A minibinder against L-threonylcarbamoyladenylate synthase

The starting design is a 65-residue minibinder that lays its fourth strand along a loop of L-threonylcarbamoyladenylate synthase from an unclassified Candidatus Cardinium, while its first helix rests against the neighboring target helices.

Target sequence: MTSFVSLTSQTDQALSSAAPWRSAAQYAATLLHKGGIIALPTDTVYGLACLAQNKQALKRLFQIKERANDNPIALCVGTIQEIAKYGKVNLKIIPILGNLLPGPVTLLFEAWPSIDQDGIANSHLVGIRMPNHPFIMQVAQLCNGAIALTSANKSKEPSCLNVQEFKPLWCDLDAVFDGGRLGTIDPMRLGSTILDLSIKASFKIIRNGCALNDVKKTLSIL

Starting binder: MEEREKRVRELIRKLVPGAIKVEYEKKGDDVFAKVEKEDGYIYDYIIFEEDGEDYVFLLEARPAN

Here is the predicted structure of the unmutated complex.
């Protein structure tokens, strides 16, 4: 039975708080640790999430998405310092990480060989997200591990800005965290800009997502 | 202090916001950085060279006590 948790009934003040929705975030983290699949808001579109180290949950997530293995799934981490656990971080790009994250950007790094074996990497690259949304960041910080994160839609279908738009997926999920209507940053449902940082302290924009111009401005410091 | 050590310490402090202590140890060509953060955790990094570029990996995150 899918749990529905409203984040909006108590949220006008939560957007200004450092740690809003603590109880809901703890519940989400508990579900993830039990191998659950949840839907939750991000800074761009609604996402589906599971604990990345749970291979059975990850397989379920791919099945729900009907996703080809050659499309990367992002790892959501709670802190910048954790990125180097999953990918090879060139020292020269460290200064831009705090300017890009948290934010509506997916950063690609060369994966550690052990991470490459887990089926998360694509072409030896791992994608990292830290969405600029207080709920998912609290969930990520409460997890002792990375959260596998993707948009809340089947492959080739439009991404979703409210929970009703992915109603056909609800029965496949352990919980839906309803953060209301999204789209302030990503009204066109583009998802995050994808930025490849695996190229010797250089970059390549792989996908033109939301906030592309802000990303380009940050990259000018390289 | 070596120029490389100074640069590594500076970059590690940017990588770990809230770092209160950074220990640096060079063993051959590898560099180890142990970072105590104000959250009560220690982050153990190795810095290594590959194809003329320096990279950092997080080996372990553990409570200080």
């Amino acid at each position: 039975m899918t749990s529905f948790v409203s984040l909006t009934s108590q949220t006008d003040q939560a957007l200004s708080s450092a740690a809003p929705w603590r109880s809901a975030a703890q519940y989400a983290a508990t579900l993830l640790h039990k191998g659950g699949i949840i839907a939750l808001p991000t800074d761009t579109v609604y996402g589906l999430a599971c604990l990345a180290q749970n291979k059975q949950a990850l397989k379920r997530l791919f099945q729900i998405k009907e996703r080809a293995n050659d499309n990367p799934i992002a790892l959501c981490v709670g802190t910048i310092q954790e990125i180097a656990k999953y990918g090879k971080v060139n020292l020269k790009i460290i200064p831009i990480l705090g300017n890009l994250l948290p934010g509506p950007v997916t950063l690609l790094f060369e994966a550690w060989p052990s991470i490459d074996q887990d089926g998360i990497a694509n072409s030896h690259l791992v994608g990292i997200r830290m969405p600029n949304h207080p709920f998912i960041m609290q969930v990520a910080q409460l997890c002792n591990g990375a959260i596998a994160l993707t948009s809340a839609n089947k492959s080739k279908e439009p991404s979703c800005l409210n929970v009703q738009e992915f109603k056909p997926l609800w029965c496949d999920l352990d919980a839906v965290f309803d953060g209301g209507r999204l789209g302030t940053i990503d009204p066109m449902r583009l998802g995050s800009t994808i930025l490849d940082l695996s190229i010797k302290a250089s970059f390549k924009i792989i996908r033109n997502g939301c906030a592309l111009n802000d990303v380009k401005k940050t990259l000018s410091i390289l | 202090m070596e120029e490389r050590e100074k640069r590594v310490r500076e970059l590690i402090r940017k990588l770990v916001p809230g770092a209160i202590k950074v220990e640096y140890e060079k063993k051959g060509d590898d560099v180890f950085a142990k970072v105590e953060k104000e959250d009560g955790y220690i982050y153990d990094y190795i810095i290594f060279e590959e194809d003329g570029e320096d990279y950092v990996f997080l080996l372990e995150a553990r409570p200080a006590n």

Binder Asp54, Val56 and Leu58 form backbone hydrogen bonds with target Leu91, Val89 and Ala84, respectively. Binder Leu11 and Leu15 cover a hydrophobic patch around target Ile94, and binder Glu50 and Glu53 form salt bridges with target Lys88 and Lys92. All structures and binding outcomes here are predictions, with no experimental measurements behind them.

Should the binder carry L11A, its affinity for the target is predicted to rise. Leu11, in the first helix, touches target Leu91, Ile94 and Pro95, whereas alanine reaches only Leu91. However, binder Lys14 now meets target Pro95, binder Leu15 reaches target Ile80, and binder Lys37 replaces Tyr43 in hydrogen bonding to target Gln81. The smaller side chain may let the helix settle more snugly. L11A is carried forward.

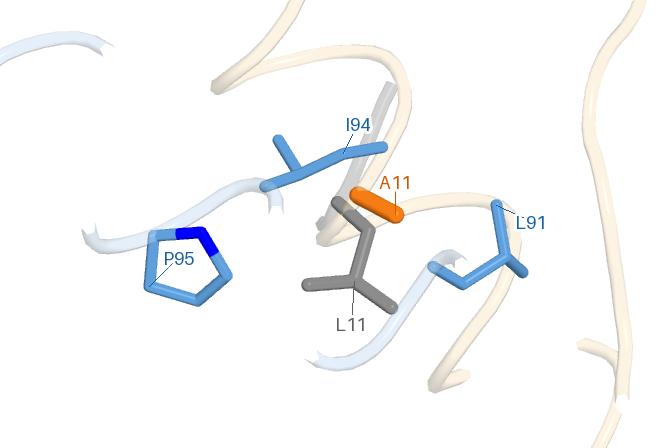
L11A beside target Leu91, Ile94 and Pro95, with the old side chain gray, the new one orange and target residues blue. Only one of the repeated predictions is pictured each time, with dashes for its possible hydrogen bonds; the description keeps to bonds found in a majority of the models.

For the binder carrying A11D, the predicted association is strongly disfavored relative to the best design so far. Aspartate still touches target Leu91, probably at the cost of burying a charge against a hydrophobic side chain. Binder Lys14 also loses target Pro95, and binder Leu15 loses target Ile80. Ala11 stays.

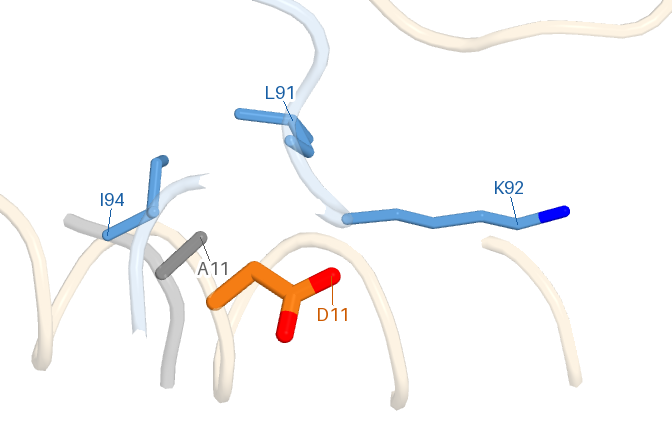
A11D with target Leu91, Lys92 and Ile94.

After Y55Q, the computed affinity is much lower. Binder Tyr55, on the fourth strand, lies across target Lys88, Val89 and Asn90. The mutant cannot be placed reliably on the target, so its contacts are unknown, but glutamine presumably lacks the broad surface that the ring offers this loop.

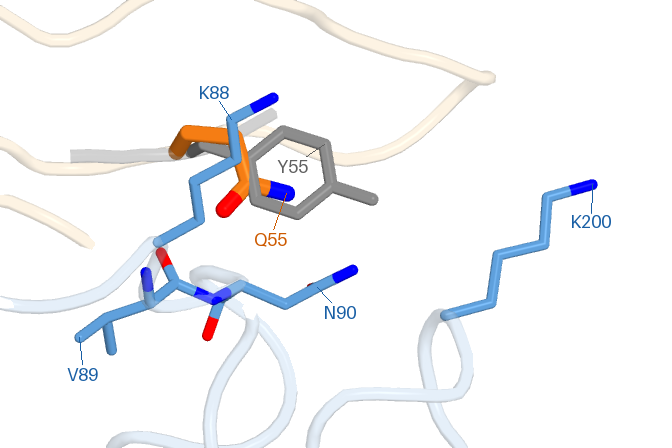
Y55Q laid onto the earlier design's pose, with target Lys88, Val89 and Asn90.

Should the binder carry L15A, its affinity is expected to fall sharply. Leu15 extends from the binder's helix to target Ile80, Gln81 and Ile94. Alanine is probably too short to fill that space, although this mutant yields no trustworthy bound structure to inspect.

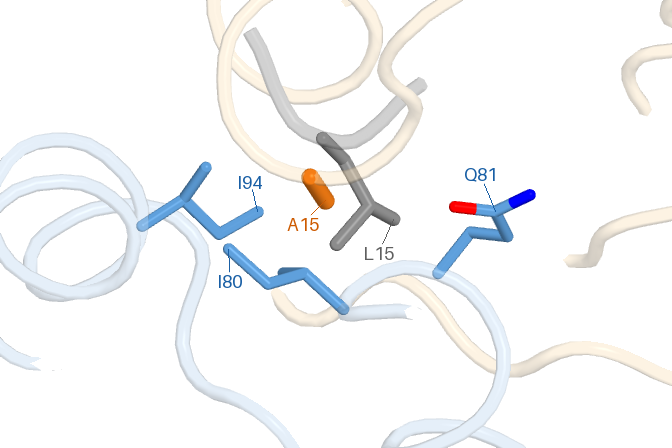
L15A superimposed on the earlier design's pose, with target Ile80, Gln81 and Ile94.

For the binder carrying E53D and Y55T, the modelled association is heavily disfavored. On the fourth strand, Asp53 keeps the salt bridge to target Lys92 but lacks glutamate's hydrogen bond to target Asn90. Thr55 touches target Lys88 and Trp112, giving up tyrosine's contacts with Val89 and Asn90. Either shortened side chain could be responsible, and neither is kept.

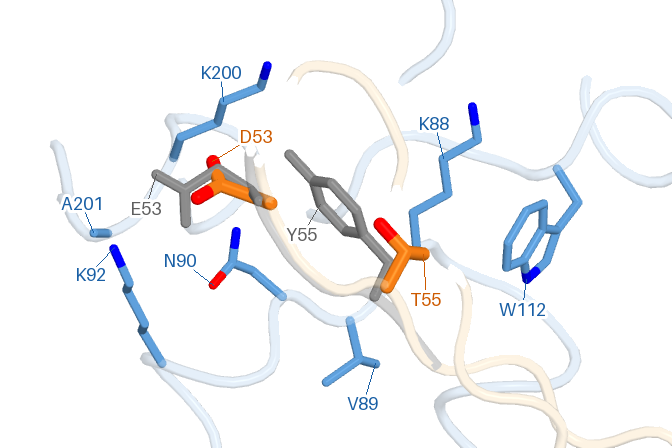
E53D and Y55T with target Lys88, Val89, Asn90, Lys92 and Trp112.

After V8W, the predicted affinity is lower. Valine and tryptophan alike only graze target Leu91 from this helix position, and binder Lys37 loses its hold on target Gln81. The added bulk seems to disturb the fit without supplying useful contact.

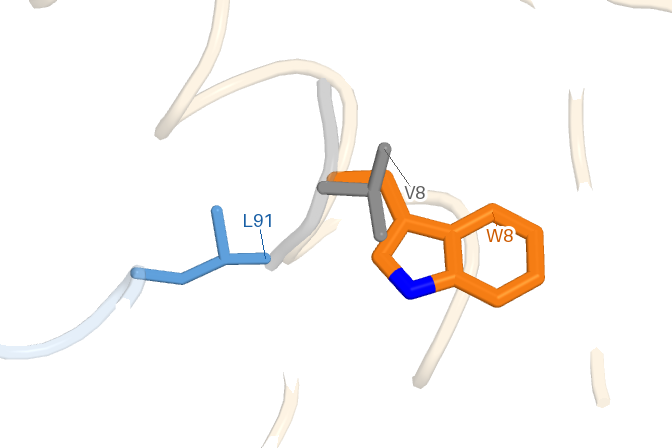
V8W with target Leu91.

Should the binder carry F57L, its affinity is expected to hold about steady. Both side chains rest against target Trp112 from the fourth strand, suggesting that this contact does not require an aromatic ring. The best design so far is unchanged.

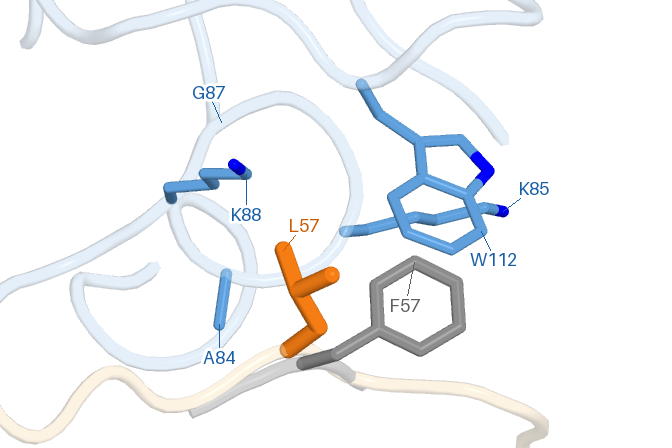
F57L with target Lys88 and Trp112.

For the binder carrying K37S and Y55Q, the computed association is disfavored relative to the best design so far. Ser37, on the second strand, loses lysine's hydrogen bond to target Gln81. Gln55 hydrogen bonds to the backbone of target Asn90 but loses tyrosine's packing, and binder Val56 no longer nestles against target Val89 and Leu91. Y55Q is already damaging alone, and the contacts do not explain why the pair suffers less.

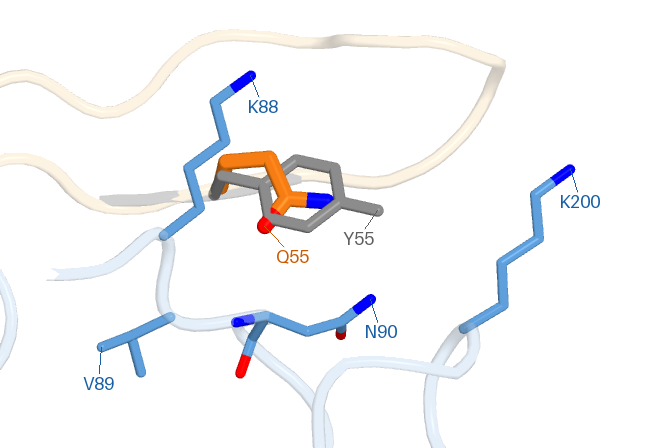
Y55Q with target Lys88, Val89, Asn90 and Lys200.

After F57I, the predicted affinity is higher. Isoleucine keeps the contact with target Trp112 and adds target Lys88. Nearby, binder Phe48 shifts from Trp112 to Lys88, and binder Tyr45 meets target Ala84, though binder Glu50 comes near the like charge of target Glu110. Since leucine makes little difference here, isoleucine's branching near the backbone, which suits strands, may be what helps. F57I is carried forward.

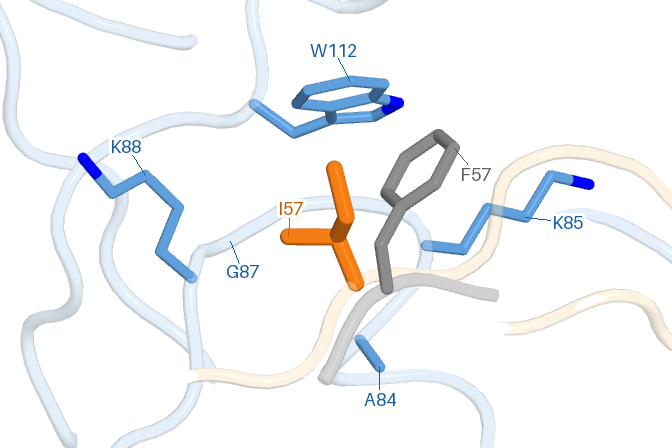
F57I with target Ala84, Lys88 and Trp112.

Should the binder carry L15M, its affinity is predicted to drop steeply. Methionine retains target Gln81 and Ile94 and reaches Ala84 and Val89, but lets go of Ile80. Losing that contact, or having to order a more flexible side chain, may outweigh the wider reach.

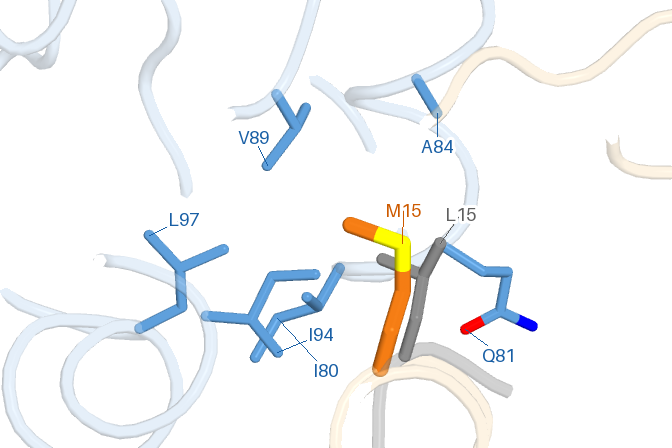
L15M with target Ile80, Gln81, Ala84, Val89 and Ile94.

For the binder carrying A11W, the modelled association is strongly disfavored. Tryptophan touches target Ile94 as well as Leu91, but binder Lys14 leaves target Pro95 and binder Lys37 loses its hydrogen bond to target Gln81. Both contacts appeared when leucine became alanine, which suggests that bulk here props the helix away from the target.

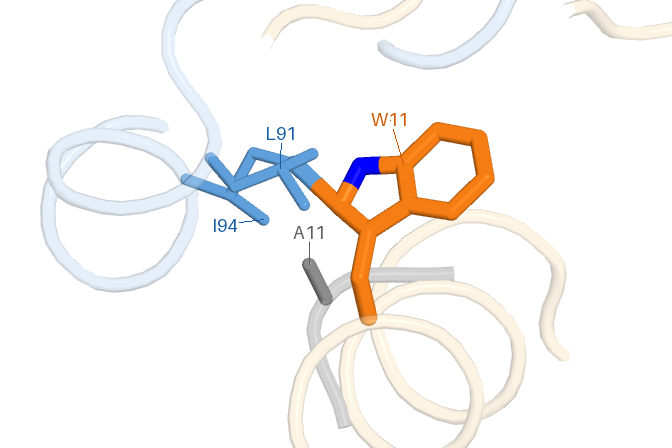
A11W with target Leu91 and Ile94.

After I47V, the computed affinity is about the same. On the third strand, valine sits against target Leu91, which isoleucine only brushes, while binder Tyr45 loses target Ala84. These changes may cancel, and Ile47 stays.

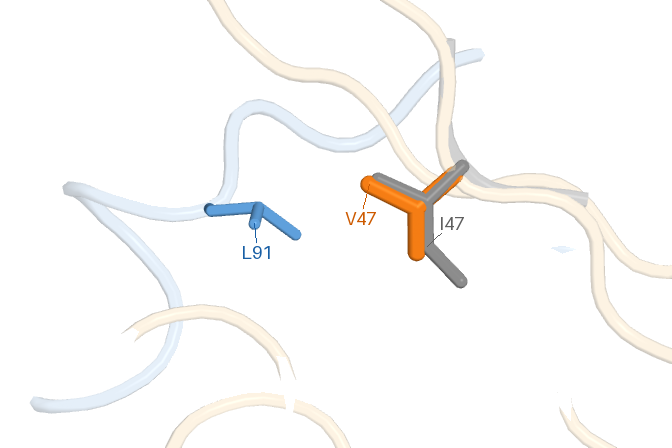
I47V with target Leu91.

Should the binder carry E2S and I57R, its affinity is predicted to rise greatly. Position 2, in a binder loop, makes no lasting target contact as either residue. Arg57 gives up target Lys88 but stays against target Trp112, where its positive charge could interact favorably with the ring. Binder Phe48 regains Trp112, and binder Glu50 no longer sits near target Glu110, although a backbone hydrogen bond between binder Asp51 and target Lys200 is lost. Neither mutation is tested alone, so the credit belongs to the pair, and both are carried forward.

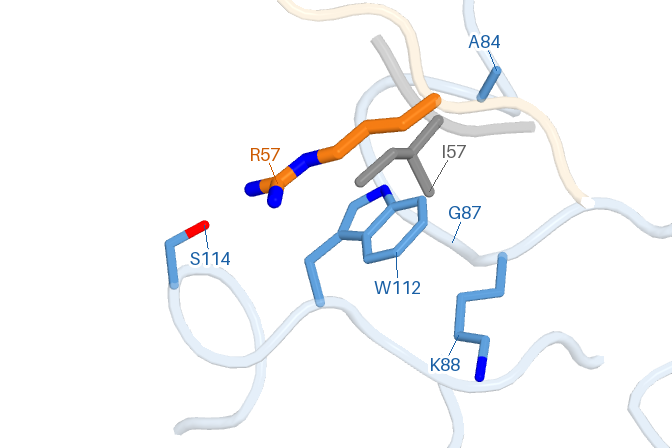
I57R with target Lys88, Trp112 and Ser114.

For the binder carrying V8F and K37Y, the predicted association is disfavored relative to the best design so far. Phe8 makes fuller contact with target Leu91 than valine does, and Tyr37 hydrogen bonds to target Gln81, which Lys37 by now only skims. Yet binder Leu15 loses target Ile80 and Gln81, so one or both rings may displace more valuable packing.

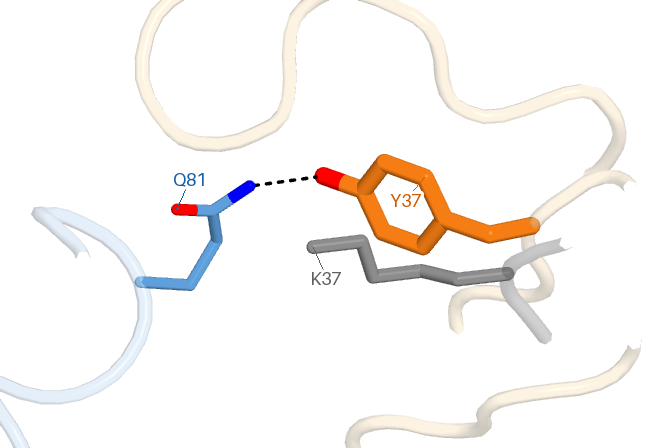
K37Y with target Gln81.

After L15F, the modelled affinity is essentially unchanged. Phenylalanine keeps target Ile80, Gln81 and Ile94, adding contact with Ala84 and a backbone hydrogen bond to Gln81. Binder Lys14 loses target Pro95, perhaps offsetting those gains. Leu15 stays.

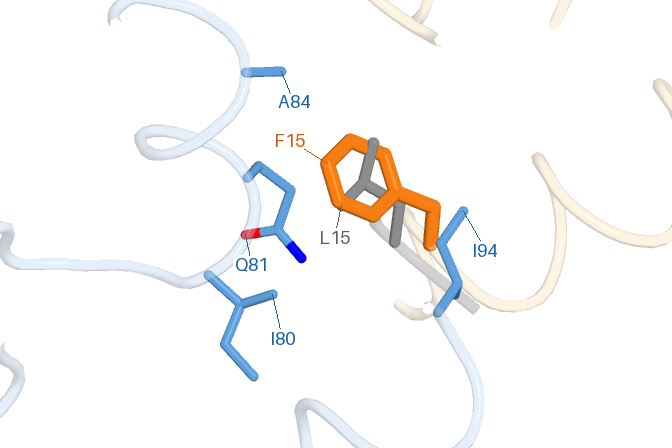
L15F with target Ile80, Gln81, Ala84 and Ile94.

The best design overall carries E2S, L11A and F57R relative to the start. Its interface is confidently modelled, and its predicted binding is far better than the starting design's.

Final binder: MSEREKRVREAIRKLVPGAIKVEYEKKGDDVFAKVEKEDGYIYDYIIFEEDGEDYVRLLEARPAN

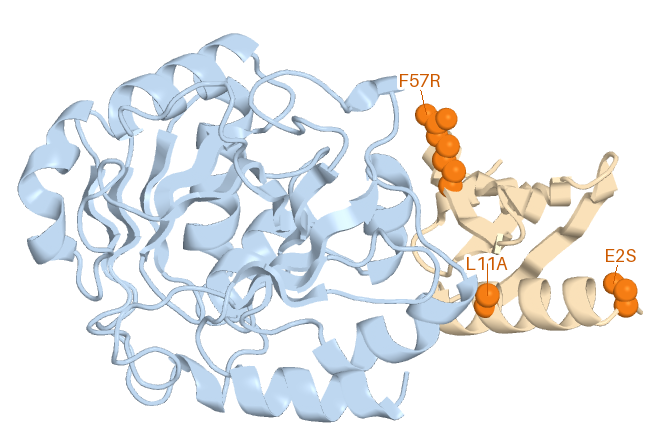
The final complex, with the target pale blue, the binder pale orange and side chains that differ from the start as orange spheres.

Against this target, the predictions favor a strand that bonds to the target backbone through binder positions 54, 56 and 58, with tyrosine at 55 covering target Lys88 to Asn90. The best design also keeps glutamates at 50 and 53 opposite target Lys88 and Lys92. At binder position 57, facing target Trp112, isoleucine is favored over phenylalanine or leucine, and arginine does best, at least alongside serine at 2.

On the binder's helix, the predictions favor a small, uncharged alanine at 11 and a leucine or phenylalanine at 15 that reaches both target Ile80 and Ile94. They disfavor aspartate or bulk at 11, alanine or methionine at 15, glutamine at 55 and tryptophan at 8, as well as the pairs E53D with Y55T and V8F with K37Y. New contacts appear to be worth little when they cost the helix its existing packing.